# Tuning a minibinder against a polyketide cyclase

The target, a polyketide cyclase from a Paracoccaceae bacterium: MCSDFTSIRQNYDRALVAELPGGRTAYSYDGIDEFWMGLRASFPNAKFEVHHTIGLDEKMLSPRSAIRWSLSGKHDGLGAFGKPTGADVYIMGISHAEFGPRGIRREFTVFDEVAIWKQILLHSGEV

The starting design, an 80-residue minibinder: NLLSEEEKEILRELVRAVFPEEEQEEALEFLEKNLEPDILEDFAEIYSGLLKNSKKRGWTEEEVKESMRRIMKQYIKANQ

Predicted structure:
Amino acid sequence: MCSDFTSIRQNYDRALVAELPGGRTAYSYDGIDEFWMGLRASFPNAKFEVHHTIGLDEKMLSPRSAIRWSLSGKHDGLGAFGKPTGADVYIMGISHAEFGPRGIRREFTVFDEVAIWKQILLHSGEV
Amino acid sequence: NLLSEEEKEILRELVRAVFPEEEQEEALEFLEKNLEPDILEDFAEIYSGLLKNSKKRGWTEEEVKESMRRIMKQYIKANQ
Repeated sequence: MCSDFTSIRQNYDRALVAELPGGRTAYSYDGIDEFWMGLRASFPNAKFEVHHTIGLDEKMLSPRSAIRWSLSGKHDGLGAFGKPTGADVYIMGISHAEFGPRGIRREFTVFDEVAIWKQILLHSGEV
Repeated sequence: NLLSEEEKEILRELVRAVFPEEEQEEALEFLEKNLEPDILEDFAEIYSGLLKNSKKRGWTEEEVKESMRRIMKQYIKANQ
């Protein structure tokens, strides 16, 4: 099964800059892929849904796309969020890409990682 | 201007709801100049979704506001 988080690989510029949650920056597809794989590894059975996709193409601006998405499911795997706890997790996020001549040259993803940890800790009784 | 006056008012209401008073002017200065209308729509839908989920998940109103604020701050940082 192909991961929805990592399905677009072929169109990244070698000079890529990707801004990830927590103020982290990735400079390659491999860094972006590692980020999404870590998230999916924590929630391997969760439902990832895309709710809105925007394409924007302007003569004087670089083409852009954006998606609004949600992730809903249980903390059932070992990944970016530690040992599985069974906590039900729900988050929403936005991912936005800016395209250059050789593919995506800038990307950002925003979602609330703190909310994920709070949901996990509340489930465990540690909040 | 990327946002209409109506959209700017929606943005101002959102920022007033989720940002502490001392942070509102700086956030609005950036967002009014730089935020695309479709992203504002996405922010509004995220905030609405968090509110709808708050009862089921035991989130307080303040926790919802803090979550939305963190999302908006990440957007600001990513686009500076």

The site lies mostly on the target's strands. Binder helix 3 crosses the nonpolar target residues I54, M92 and I94, along with R68 and Y90. Helix 4 meets target F108, V110 and D112, and a binder loop reaches target R64.

All structures and outcomes here are computed, not measured. Each step mutates the working design, the best one so far.

## The middle of helix 3

Step 1. What does E45Y+I46Q do to the starting design?

Prediction: A large loss. Binder E45 originally rests against target R68, and I46 against target R68, M92 and I94. The variant cannot be placed reliably, and neither mutation can be singled out.

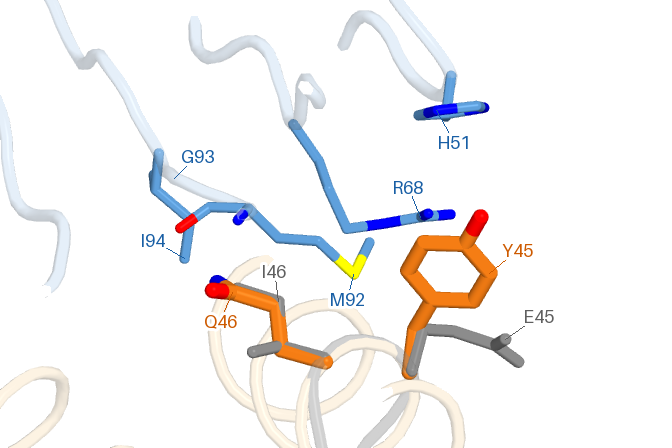
E45Y+I46Q overlaid on the earlier pose, with old side chains gray, new ones orange and target residues, including R68, M92 and I94, blue. Dashes in these pictures mark polar contacts in a single prediction; some don't hold up in repeat predictions, and the text doesn't count them.

Step 2. How does I46Q fare alone?

Prediction: Computed binding drops sharply, leaving no dependable pose. In this setting, polar glutamine seems a poor substitute for isoleucine against target M92 and I94.

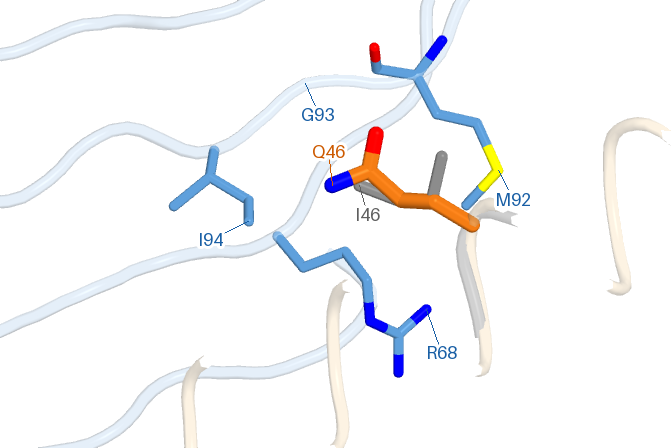
I46Q on the earlier pose, beside target R68, M92 and I94.

Step 3. What about I46Q+G49E?

Prediction: Another large loss, again without a clear pose. Binder G49 only grazes target Y90 and M92, and a glutamate there does not offset I46Q.

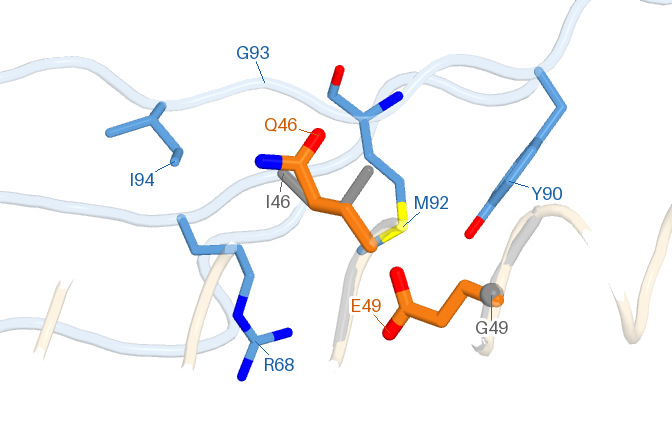
I46Q+G49E on the earlier pose, near target Y90, M92 and I94.

Step 4. What happens with E45Y+S67N, which also alters helix 4?

Prediction: Essentially no change, so the starting design stays. The binder sits differently, however. Position 45 leaves target R68 to hydrogen-bond with target D33 and the M37 backbone, while position 67 trades its hydrogen bond to target D112 for one to the target's L78 backbone. Similar outcomes can hide different interfaces.

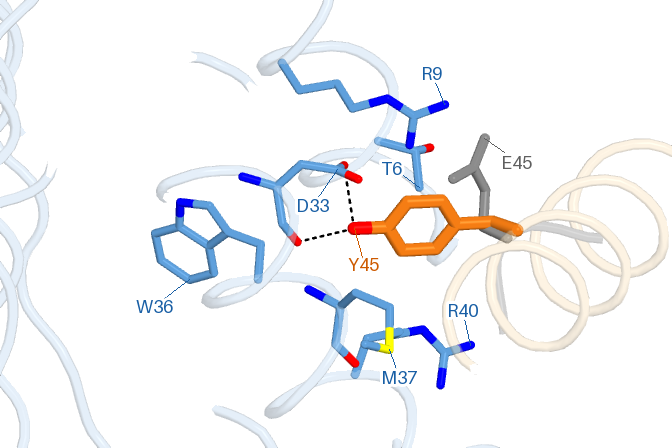
E45Y near target D33 and M37, with the old binder overlaid on the new pose.

Step 5. And I46Q+S67N?

Prediction: The pair is expected to hurt badly. It alters both the packing at 46 and the serine that bonds to target D112, and no trustworthy pose emerges. I46Q alone already causes a large loss.

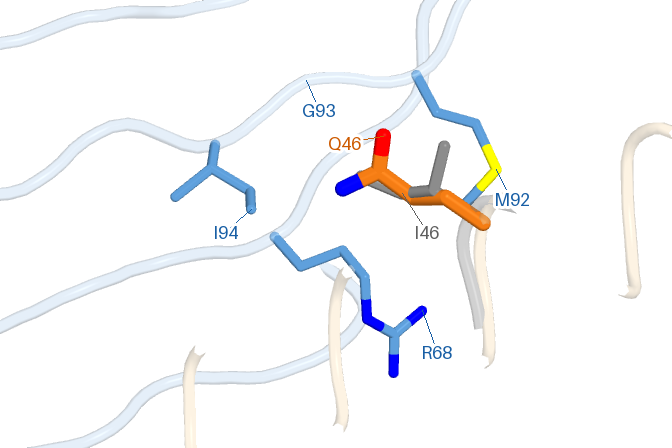
I46Q on the earlier pose, facing target R68, M92 and I94.

Step 6. What does G49E do by itself?

Prediction: A large gain, and G49E enters the working design. Where glycine hardly reaches the target, glutamate lies against target M92, and binder W59 shifts from target Q119 to Y90. The side chain plausibly fills empty space, and replacing glycine may also steady the helix.

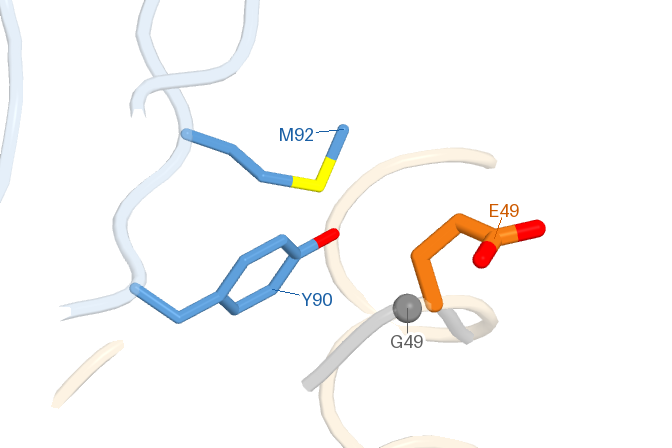
G49E beside target Y90 and M92.

Step 7. With E49 in place, what does E45Y do?

Prediction: Computed binding goes down steeply. Tyrosine keeps the contact with target R68 and adds target M92, while binder W59 regains target Q119. Added contacts do not explain a loss, but in this pose the positive arginine may prefer an acidic neighbor.

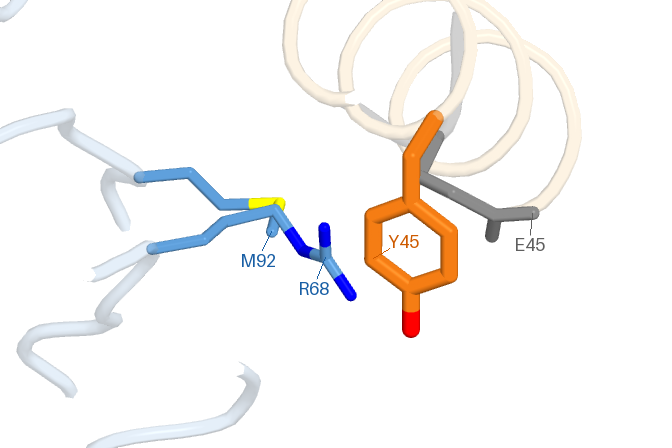
E45Y beside target R68 and M92.

Step 8. How does E45Y+I46Q behave on this background?

Prediction: A large loss. The residues that met target R68, M92 and I94 are replaced and, as in step 1, the binder finds no convincing placement.

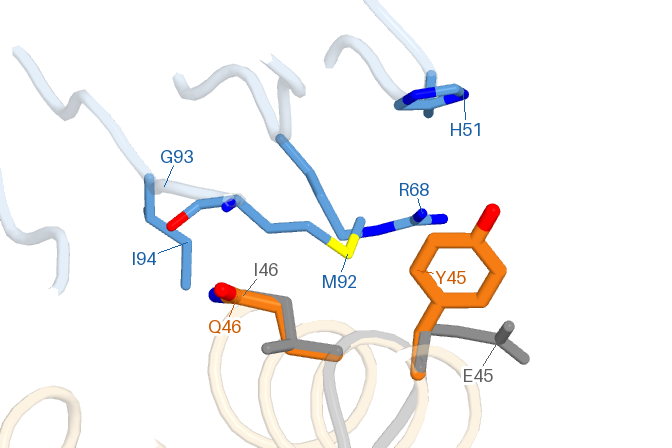
E45Y+I46Q on the earlier pose, near target R68, M92 and I94.

## Along helix 3, from target Y90 to I54

Step 9. What comes of R57H?

Prediction: It is expected to hurt. Histidine touches target Y90 just as the longer arginine does, so the contacts leave the loss unexplained.

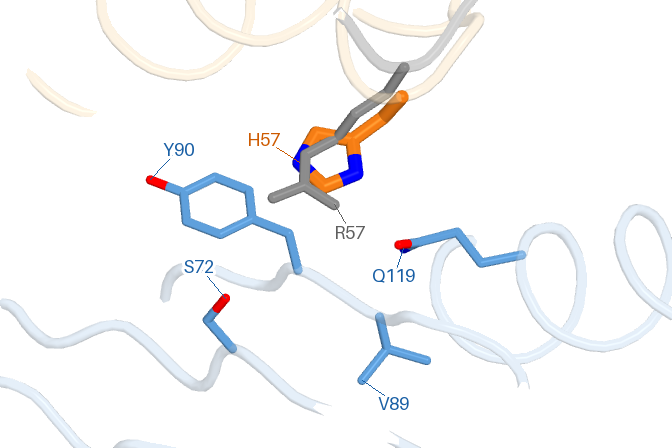
R57H with target V89, Y90 and Q119.

Step 10. What does E49N change?

Prediction: Computed binding goes down. Asparagine still meets target M92, but binder W59 slips from target Y90 back to Q119. Glutamate's length, charge or greater liking for helices may be what is missing.

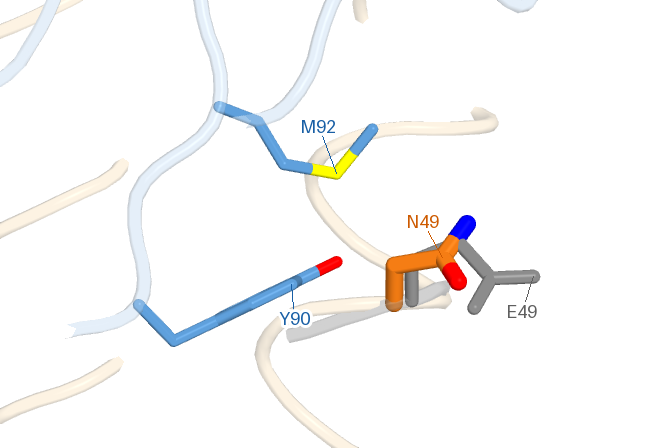
E49N next to target Y90 and M92.

Step 11. What is the effect of D42V+I46Q?

Prediction: A gain, and both mutations join the working design. Binder D42 had a hydrogen bond to target H52 and a salt bridge to target R68. Valine gives these up and nestles among target I54, A66 and I94, a nonpolar patch that suits it. Binder Q46 keeps target M92 and I94 and hydrogen-bonds to the M92 backbone.

Nearby, binder D38 gains a hydrogen bond to target H96, while binder E49 leaves target M92. Valine may let the helix settle so that glutamine finds a polar partner, though D42V is never tested alone.

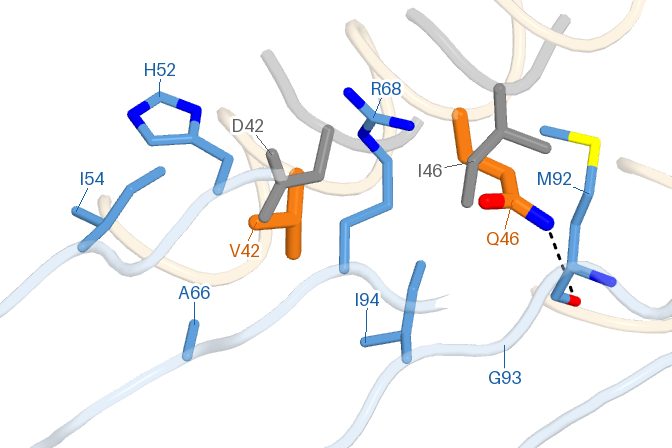
D42V+I46Q among target H52, I54, A66, R68, M92 and I94.

## The loop and both contact helices

Step 12. What follows from E36W+R70Q?

Prediction: A loss. In the loop, tryptophan touches target L61 and R64 but cannot keep glutamate's salt bridge to R64. On helix 4, binder R70 paired with target D112 and leaned on target V114, whereas glutamine makes no lasting contact. Either missing charge pair could be responsible.

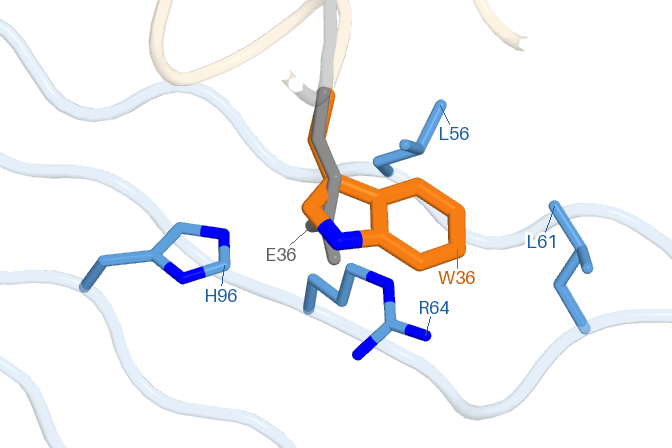
E36W near target L61, R64 and H96.

Step 13. How does E49W fare?

Prediction: It is expected to hurt greatly. Binder E49 now lies against target R68, and with tryptophan there is no reliable pose. The bulky, uncharged ring may fit poorly there.

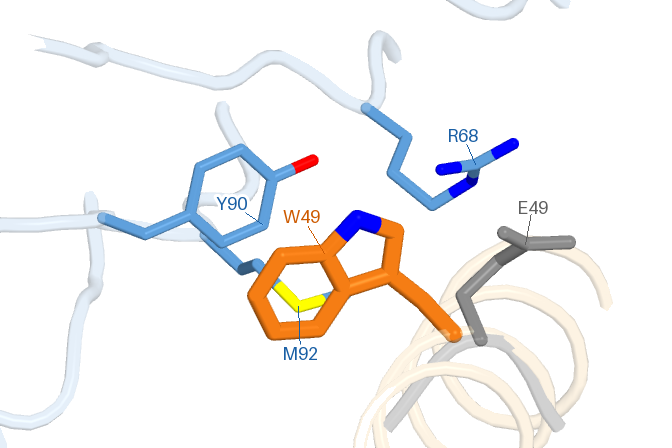
E49W on the earlier pose, with target R68, Y90 and M92.

Step 14. What about E49N+L50P?

Prediction: Computed binding falls. Asparagine only brushes target R68, proline keeps leucine's contact with target M92, and binder A78 loses its backbone hydrogen bond to target R106. Proline may strain the helix, but E49N was already unfavorable alone.

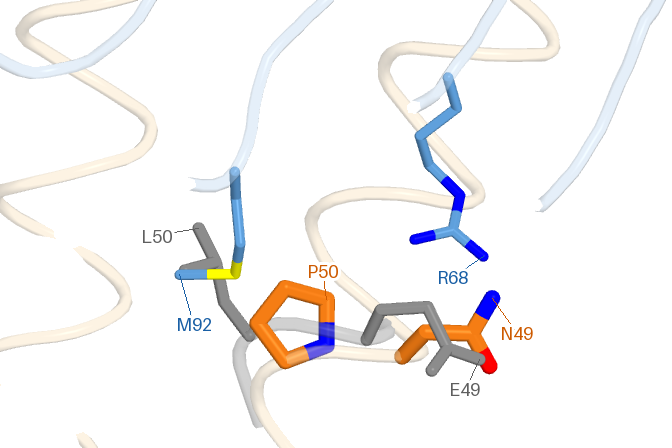
E49N+L50P beside target R68 and M92.

Step 15. What does L50E+A78L do?

Prediction: A loss, although binder E50 keeps target M92 and adds a hydrogen bond to target Y90. Binder L78 touches target E19 and F108 as alanine did, but lacks the bond to target R106. Binder Q46 and Q74 also lose hydrogen bonds to the target backbone at M92 and G22, suggesting that both helices sit less well.

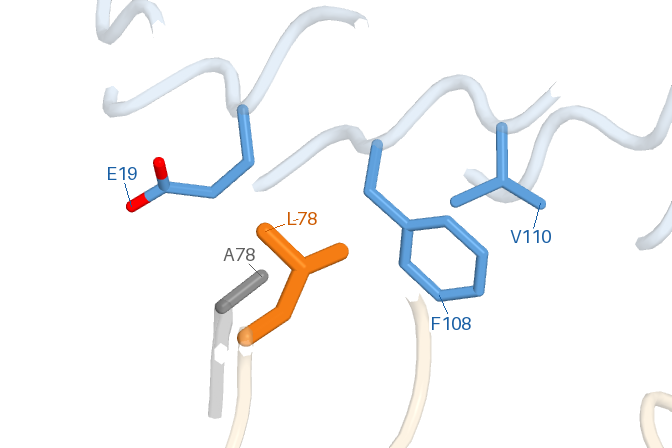
A78L with target E19, F108 and V110.

Step 16. How does E36D+P37D play out where the loop joins helix 3?

Prediction: Computed binding holds about level, and the pair is not kept. Binder D36 preserves the salt bridge to target R64, though it loses the hydrogen bond to target H96 and sits near the like-charged target E98. Position 37 scarcely reaches the target either way.

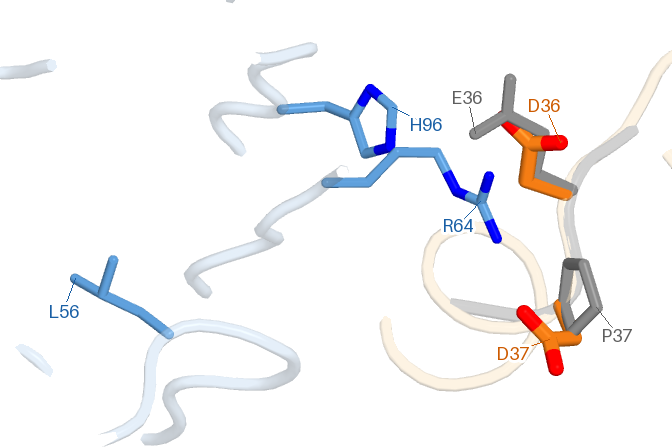
E36D+P37D near target L56, R64 and H96.

Step 17. What happens with Q46I+N53H?

Prediction: A large loss. Isoleucine meets target R68 and I94, but its side chain cannot hydrogen-bond to the target's M92 backbone, and binder D38 loses its bond to target H96. Histidine rests on target Y90, which asparagine only skimmed. Glutamine may be the better partner for binder V42, although N53H could share the blame.

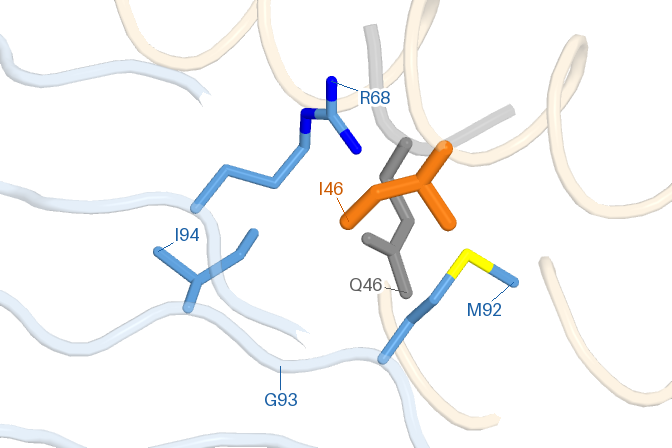
Q46I beside target R68, M92 and I94.

Step 18. What does R70E+Y75R do on helix 4?

Prediction: Computed binding plunges, and no credible pose remains. In the earlier pose, binder E70 would face the like charge of target D112, and a charged arginine would replace the ring against target F108. Either could be damaging.

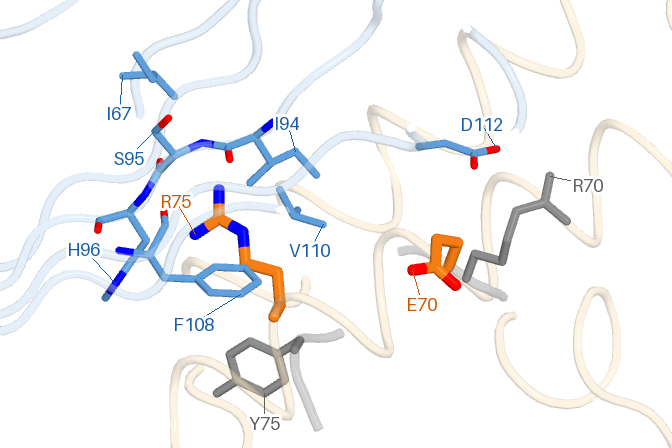
R70E+Y75R on the earlier pose, near target F108, V110 and D112.

## The interface as a whole

The best design carries D42V+I46Q+G49E, a large predicted gain over the start: NLLSEEEKEILRELVRAVFPEEEQEEALEFLEKNLEPDILEVFAEQYSELLKNSKKRGWTEEEVKESMRRIMKQYIKANQ

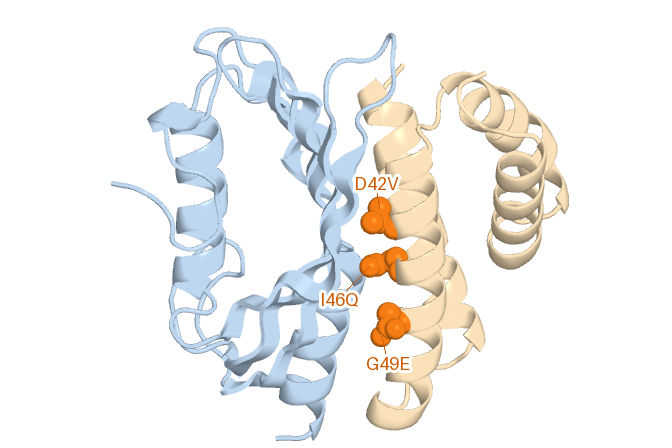
The final complex, with the target pale blue, the binder pale orange and the side chains from D42V+I46Q+G49E as orange spheres.

On binder helix 3, the predictions favor a small nonpolar valine at 42 against target I54, A66 and I94, together with a glutamine at 46 that bonds to the target's M92 backbone. They also favor glutamates at 45 and 49 beside target R68, and arginine over histidine at 57 against target Y90.

Evidence elsewhere comes from paired mutations and is less certain. It favors an acidic residue at binder position 36 for target R64, leucine at 50 for target M92, arginine at 70 for target D112, an aromatic ring at 75 for target F108, and a small residue at 78 near target R106.

The predictions argue against glutamine at 46 while binder D42 remains, against tyrosine at 45 in this pose, and against glycine, asparagine or tryptophan at 49. They also suggest avoiding proline within helix 3 and mutations that remove the salt bridges to target R64 and D112.